User: An isoleucine flanked by acidic residues sits on a strand of my target, an OB domain-containing protein. My binder is a nanobody.

Target sequence: MKIREIKRGMSGISVEGKIVEKSETRRVRTRYGLRSVADVTIQDDTGSIKLSLWEEKIDSVSIGDRVKVSDAYVTEFRNELQLNIPRSGNLEITEENILEL

Starting nanobody: EVQLVESGGGLVQPGGSLRLSCAASGRTSGIKRMAWYRQAPGKGRELVAGIRRRSPPHYADSVKGRFTISRDNAKNTLYLQMNSLRPEDTAVYYCAASTTTDISLGFRSEEAYDYWGQGTLVTVSS

Predicted complex (target, then binder):
């Protein structure tokens, strides 16, 4: 689905985009202890949206990567929509099989 | 269908340097990311460094500034340059490769890697 089609409260959606920004990693106290989180901005031809990445997913991506999130859900914070990946969700690189060793 | 063979391990004094090599063969065009892991006696296997196309290399905090991961595409070889070696760097070093586009598991997850080498021993002792 295109980024401009994303609305508050959506879940079970797939979104593809290019990472154009990545925040510093921060440590956040949660009910499960301290957790690392960073936000990325993914962009397509219709807009951009924040995607929250937790723990090991943070170091899996870089600015310039083209990614697809699956089974994502949308939340809102300070009037900004935000994508989240539940445990059932997935994060993939969508470039073809061209990886150099 | 991918084979990984490490070399370059040995005995070195504290403060010394070693360069590890990991020769990849077989269907190497499917490799999406590679990493060096290590396992010290009595400990679990831990990430040392990881590399993927279009990303800066990732390093464990304990080796940042001392170790450098790199690759030579013409030789299908992954390297780990280890400088300022310490006794706590003593371990068997393993090369690992992943062939999936799924990056939900980070570099620190052993389950992300489909292929592993047999390891090369690095001993740092005074």
């Amino acid at each position: 689905m295109k980024i401009r089609e994303i609305k508050r409260g959506m879940s079970g959606i797939s979104v593809e985009g290019k990472i154009v920004e990545k925040s510093e990693t921060r440590r956040v106290r949660t009910r499960y202890g301290l957790r690392s989180v960073a936000d990325v901005t993914i962009q397509d031809d219709t807009g951009s949206i924040k995607l929250s990445l937790w723990e090991e997913k943070i170091d899996s991506v870089s600015i310039g990567d083209r990614v697809k999130v699956s089974d994502a859900y949308v939340t809102e914070f300070r009037n900004e929509l935000q994508l989240n990946i539940p445990r059932s969700g997935n994060l993939e690189i969508t470039e073809e099989n061209i990886l150099e060793l | 269908e991918v084979q990984l063979v490490e070399s370059g391990g040995g005995l070195v004094q504290p403060g010394g340097s070693l360069r590890l090599s990991c020769a990849a063969s077989g269907r190497t065009s499917g490799i999406k990311r590679m990493a060096w892991y290590r396992q010290a006696p009595g400990k679990g296997r831990e990430l040392v460094a990881g590399i993927r196309r279009r990303s800066p290399p990732h390093y464990a905090d304990s080796v940042k500034g001392r170790f450098t991961i790199s690759r030579d595409n013409a030789k299908n070889t992954l390297y780990l340059q280890m400088n300022s070696l310490r006794p706590e760097d003593t371990a068997v070093y393993y090369c690992a490769a992943s062939t999936t586009t799924d990056i939900s598991l980070g570099f620190r997850s052993e389950e992300a890697y489909d292929y592993w080498g047999q390891g090369t021993l690095v001993t740092v002792s005074s």

How do they meet?

Advisor: That is target Ile93, numbering sequentially along each chain. The binder's CDR3 loop pairs backbone to backbone with target Leu91 and Ile93, while CDR2 reaches target Asp59, Ser60, Ser62, Asp65 and Glu95. All structures and outcomes here are predictions, with no binding measurements behind them. Each candidate is compared with the parent, the best design so far.

User: What do R53S and S104G do together?

Advisor: Binder Arg53 in CDR2 forms a salt bridge with target Glu95, and Ser104 in CDR3 hydrogen-bonds to the backbone of target Leu91. The pair is disfavored by the calculation. No reliable pose emerges; losing either polar side chain could be responsible.

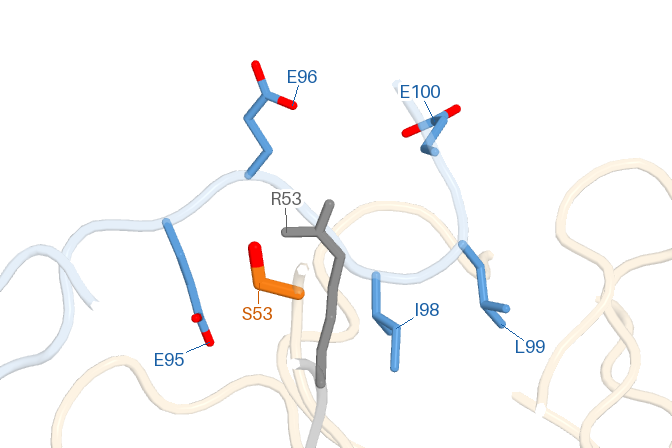
R53S near target Glu95 and Glu96, with the old side chain gray, the new one orange and target residues blue. Throughout, dashed lines are the polar contacts of just the one model drawn; the discussion ignores those that don't recur across predictions.

User: What about S29D with R52Y?

Advisor: Ser29 in CDR1 grazes target Asn97. Arg52 in CDR2 pairs with target Asp65, hydrogen-bonds to the Ser60 backbone and rests against Ile93. This candidate scores below the parent, and its placement is uncertain. Tyrosine cannot supply the salt bridge, though adding aspartate near an acidic stretch may also matter.

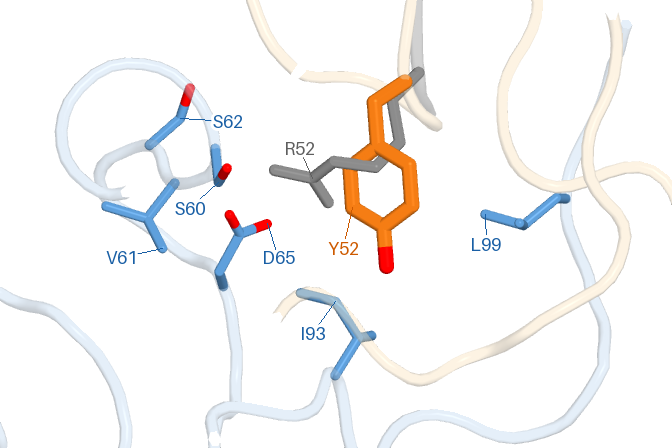
R52Y laid onto the parent's pose, beside target Ser60, Asp65 and Ile93.

User: And K32F?

Advisor: Lys32 in CDR1 only brushes target Glu96 and Asn97. The substitution comes out ahead in the prediction and joins the parent. Phe32 lies against target Ile93, suggesting that covering this hydrophobic side chain is worth more than a loosely placed charge. Binder Thr101 gains a hydrogen bond to the Ile93 backbone, while binder Ile103 loses its bond to target Ser60 and its packing against Glu92.

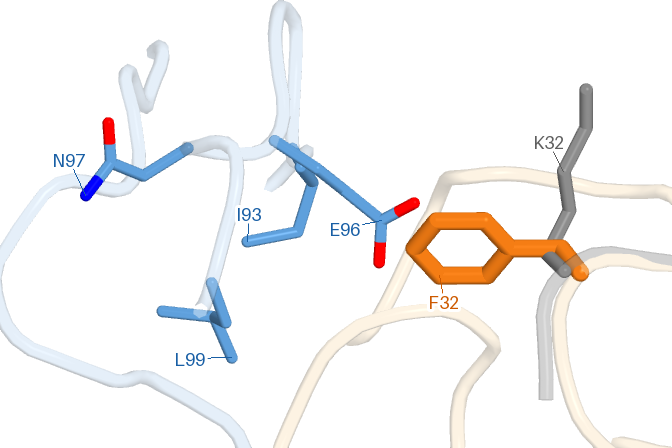
K32F with target Ile93, Glu96 and Asn97.

User: How does R52I fare?

Advisor: In this parent, binder Arg52 forms a salt bridge with target Asp65. Isoleucine is predicted to bind far worse. The pose is unresolved, but a short, branched hydrocarbon presumably leaves that aspartate without a partner.

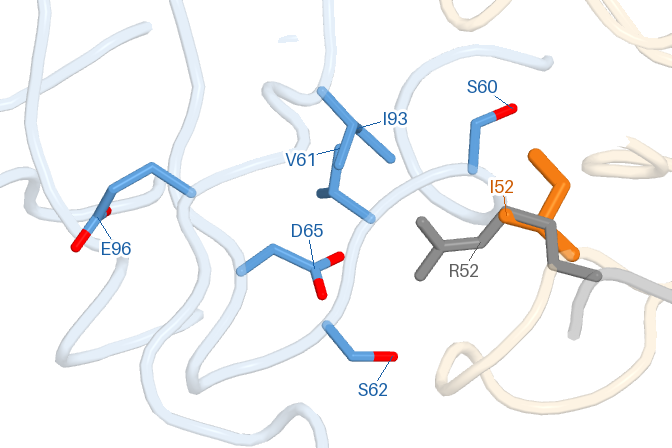
R52I near target Ser60, Asp65 and Ile93.

User: What happens with T101H and I103F?

Advisor: Both sit in CDR3. Thr101 hydrogen-bonds to target Glu92 and the Ile93 backbone, and leans on Ile93. Ile103 nestles among target Ser60, Leu91 and Ile93, pairing backbones with Leu91. The calculation strongly disfavors this candidate and gives no dependable pose. Bulky rings may disrupt the close strand pairing, although neither substitution is isolated.

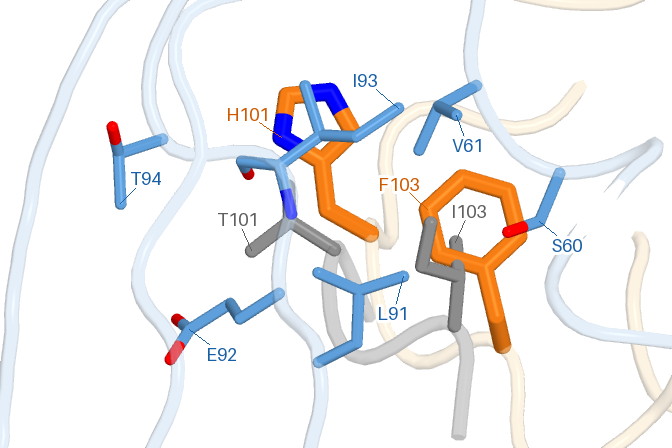
T101H and I103F along target Leu91, Glu92 and Ile93.

User: And the charge reversal R52E?

Advisor: It replaces the binder arginine paired with target Asp65, and is expected to hurt. The binder's position is unclear, but glutamate would lose the bridge and could repel the aspartate. The contacts do not explain why the penalty is milder than with isoleucine.

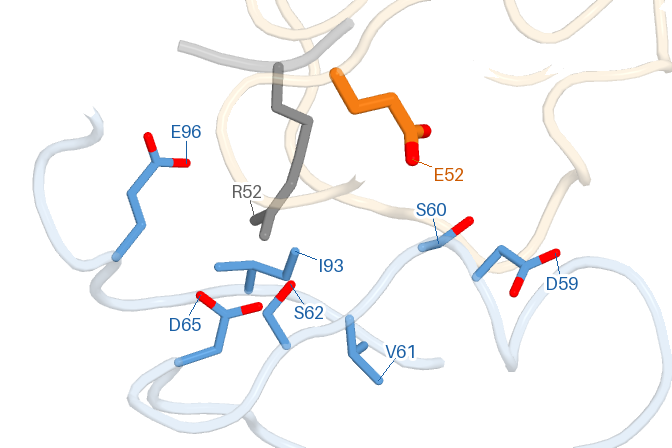
R52E near target Asp59, Asp65 and Glu96.

User: What does R54N do?

Advisor: Arg54 in CDR2 scarcely reaches target Ile98. The candidate comes out about level in the prediction, so the parent stays. Asn54 hydrogen-bonds to and lies against target Glu96, while binder Thr101 loses a bond to the target Ile93 backbone. The gain and loss may cancel.

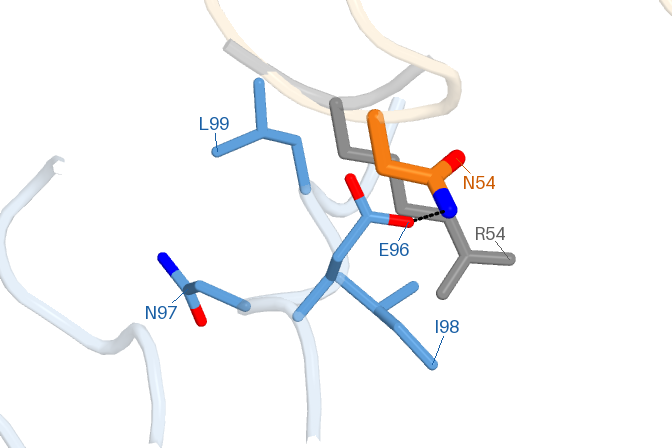
R54N beside target Glu96, Asn97 and Ile98.

User: How about F32V with S55R?

Advisor: Binder Phe32 covers target Ile93, and Ser55 in CDR2 lightly touches target Ser62. The pair scores far below the parent, with no trustworthy pose. Valine may be too short to reach Ile93, arginine too large beside Ser62, or both.

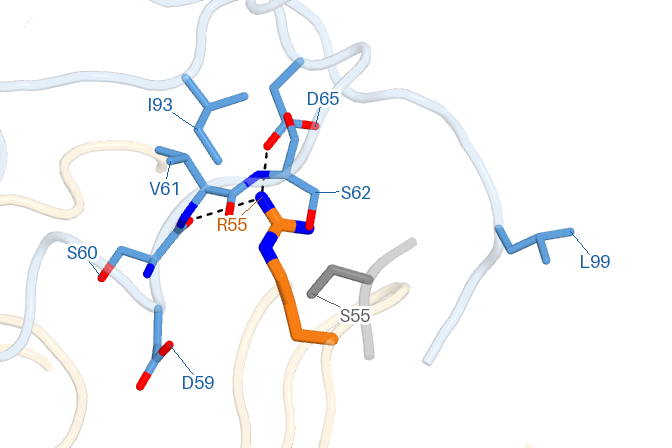
S55R near target Ser60, Ser62 and Asp65.

User: What about T101R and D102N?

Advisor: Binder Thr101 hydrogen-bonds to target Glu92 and both bonds to and rests on Ile93. Its neighbor Asp102 skims target Asn90, Leu91 and Glu92. This candidate is favored by the calculation and becomes the parent. Arg101 keeps the bonds to the Ile93 backbone, while Asn102 hydrogen-bonds to Asn90 and settles against Glu92. Removing a negative charge and adding a positive one probably suits this acidic strand, but the credit cannot be divided.

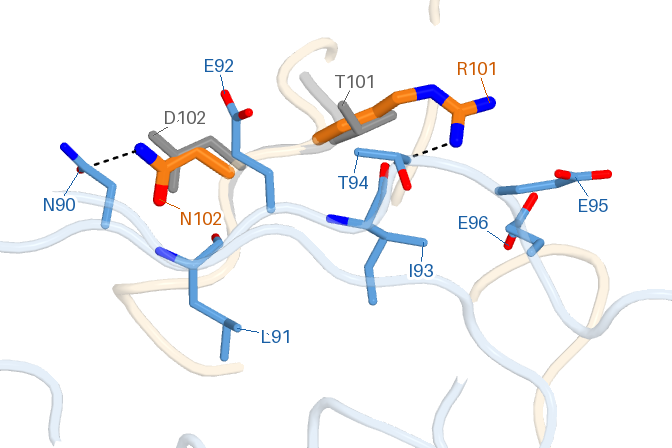
T101R and D102N along target Asn90 through Glu96.

User: And R33M with R52S?

Advisor: Arg33 in CDR1 grazes target Ser60. Binder Arg52 now bridges to target Asp65 and Glu96 and lies against Ile93. The pair comes out far behind in the prediction. No pose is convincing; serine likely cannot reach either acid, and methionine removes further positive charge.

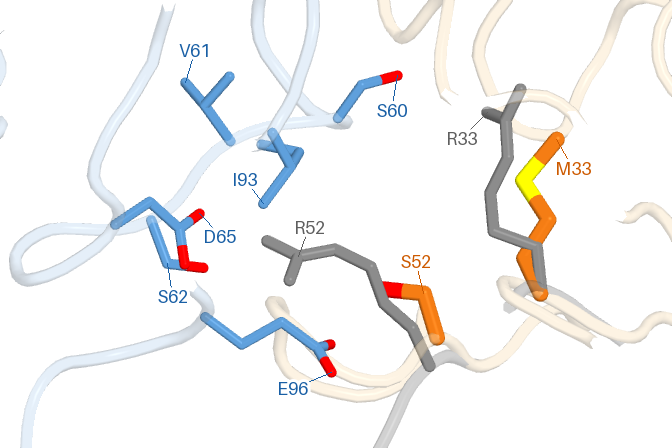
R52S and R33M laid onto the parent's pose, near target Ser60, Asp65 and Glu96.

User: What do R53L and F107W do?

Advisor: Binder Arg53 now only brushes target Glu96, and Phe107 in CDR3 has marginal contact with target Asp59 and Ser60. The candidate is predicted to bind better, and both substitutions carry forward. Leu53 remains peripheral, while Trp107 hydrogen-bonds to the Asp59 backbone. Target Glu96 also switches its salt bridge from binder Arg52 to Arg101. Tryptophan's ring NH, which phenylalanine lacks, is a plausible contributor, though neither change is tested alone.

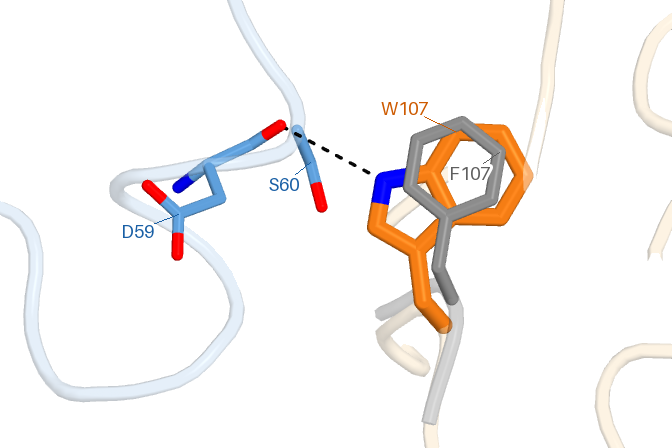
F107W beside target Asp59 and Ser60.

User: How do R52Q and P56S fare?

Advisor: Binder Arg52 engages target Asp65, Ile93 and the Ser60 backbone, while Pro56 in CDR2 skims target Ser62. Together they are expected to hurt badly. Gln52 hardly reaches Ser60 and Ile93, and Ser56 has no lasting contact. Binder Arg54 and His58 lose their packing and Ser55 its hydrogen bond, although binder Arg33 and Trp107 gain bonds to target Ser60 and Glu56, respectively. CDR2 seems to loosen without arginine's charge and proline's stiffness.

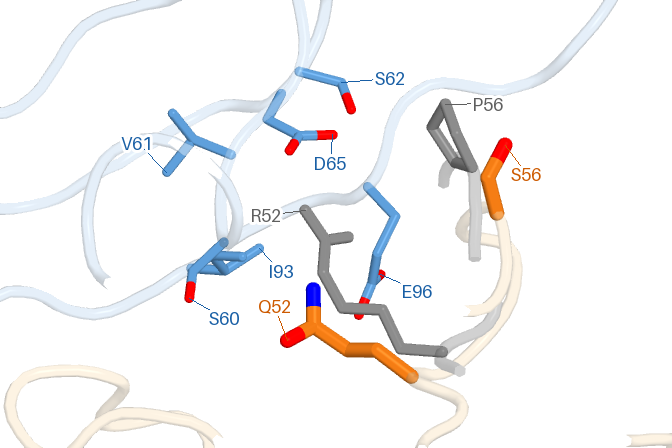
R52Q and P56S near target Ser60, Ser62, Asp65 and Ile93.

User: What about S55G with P56G?

Advisor: Binder Ser55 hydrogen-bonds to target Ser62, which Pro56 just touches. The pair scores below the parent. Both glycines make only glancing contact. Binder Ser104 loses its backbone pairing with target Leu91, and Trp107 its bond to target Asp59. Binder His58 bonds to Asp59 instead and, with Trp107, rests on target Glu56. A more flexible CDR2 may unsettle CDR3 too.

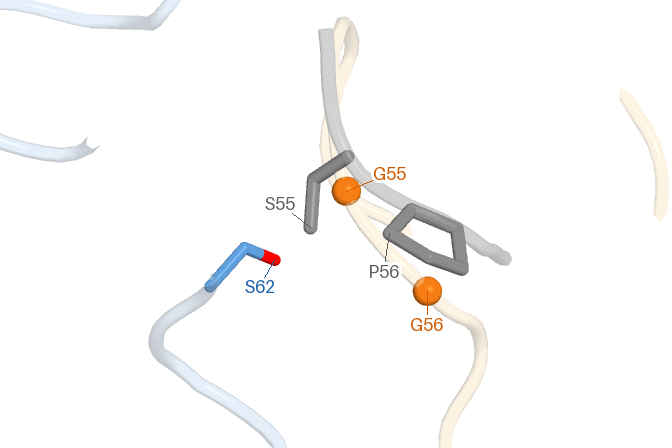
S55G and P56G beside target Ser62.

User: And S55G alone?

Advisor: This removes the binder hydroxyl bonded to target Ser62 but keeps the proline. It is also disfavored by the calculation. Gly55 merely brushes Ser62, and the same Ser104 and Trp107 bonds disappear, despite new CDR2 contacts with target Glu56, Asp59 and Glu96. Losing the serine is thus enough for a penalty, perhaps because its bond helps position the binder.

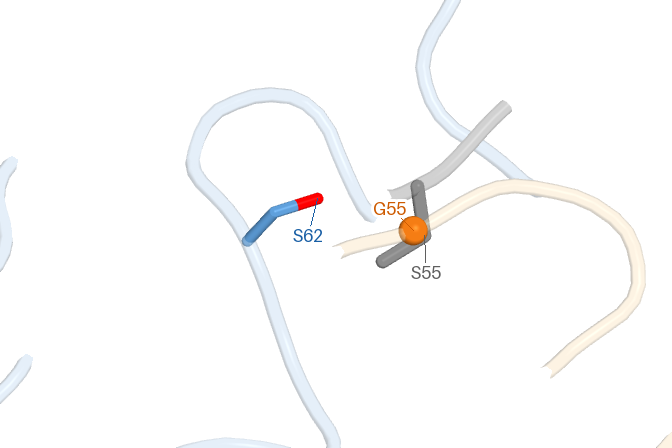
S55G beside target Ser62.

User: What happens with R101Y and W107Q?

Advisor: Binder Arg101 bonds to the target Ile93 backbone and bridges to Glu96; Trp107 bonds to the target Asp59 backbone. This candidate is predicted to bind much worse and cannot be placed reliably. Tyrosine lacks the charge, and glutamine is a floppier hydrogen-bond donor than tryptophan, so either could contribute.

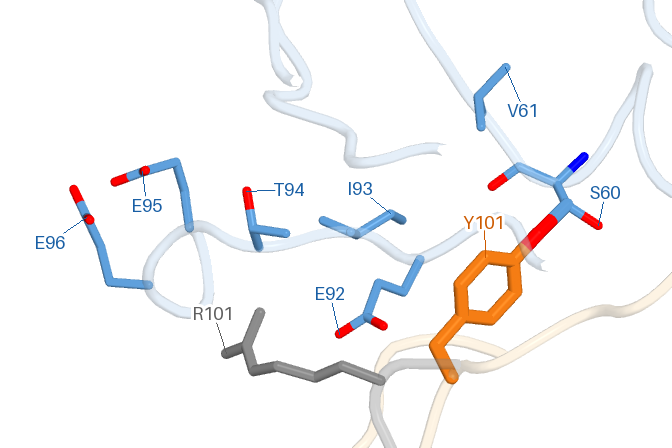
R101Y near target Glu92, Ile93 and Glu96.

User: And F32Y with R101G?

Advisor: Binder Phe32 rests on target Ile93, while Arg101 holds that residue's backbone and target Glu96. The pair comes out behind in the prediction. The pose shifts, with Tyr32 against target Asn97 and binder Asn102 against target Asn90. Gly101 retains only its backbone pairing with Ile93. Losing the salt bridge and the ring's cover over Ile93 probably outweighs the new contacts.

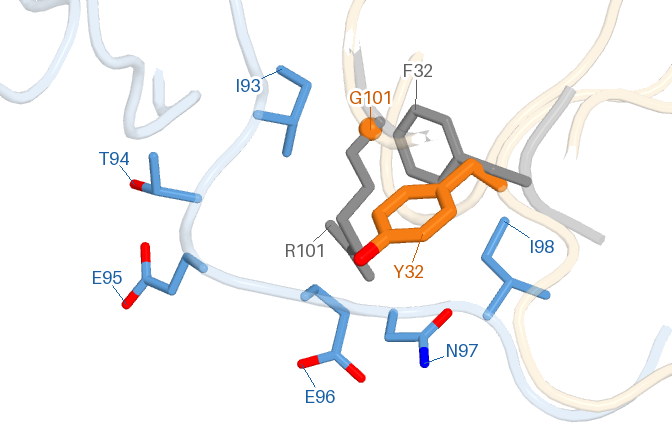
R101G and F32Y near target Ile93, Glu96 and Asn97.

User: Which design is best overall?

Advisor: The one carrying K32F, R53L, T101R, D102N and F107W. It is predicted to bind far better than the start, with moderate confidence in the modelled interface.

Final nanobody: EVQLVESGGGLVQPGGSLRLSCAASGRTSGIFRMAWYRQAPGKGRELVAGIRLRSPPHYADSVKGRFTISRDNAKNTLYLQMNSLRPEDTAVYYCAASTTRNISLGWRSEEAYDYWGQGTLVTVSS

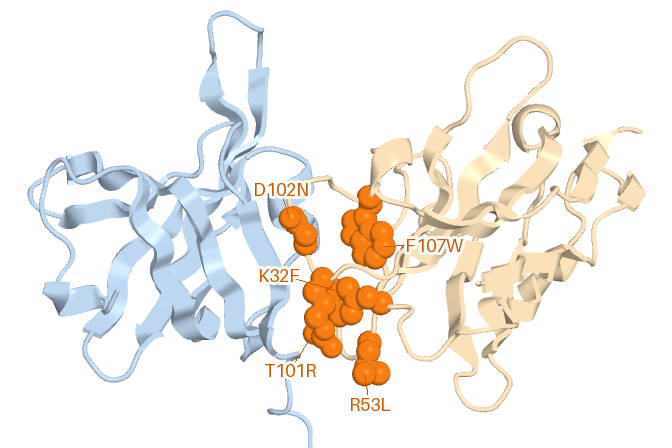
The whole final complex, with the target pale blue, the binder pale orange and side chains that differ from the start as orange spheres.

User: What does this target want from a binder?

Advisor: The predictions favor CDR3 backbone pairing with target Leu91 and Ile93, with hydrophobic cover over Ile93 from binder Phe32 and Ile103. Around that core, they favor long, positive side chains: binder Arg52 for target Asp65, and Arg101 for target Glu96. Neutral hydrogen-bonding groups complete the interface, with binder Ser55, Asn102 and Trp107 meeting target Ser62, Asn90 and the Asp59 backbone, respectively. Single substitutions support Phe32, Arg52 and Ser55; the other preferences are inferred from paired changes.

Above all, the predictions argue against replacing binder Arg52, since every candidate that does so falls behind. They also disfavor glycine at binder position 55 and, less certainly, aromatic rings at 101 and 103, where the backbones need to lie close.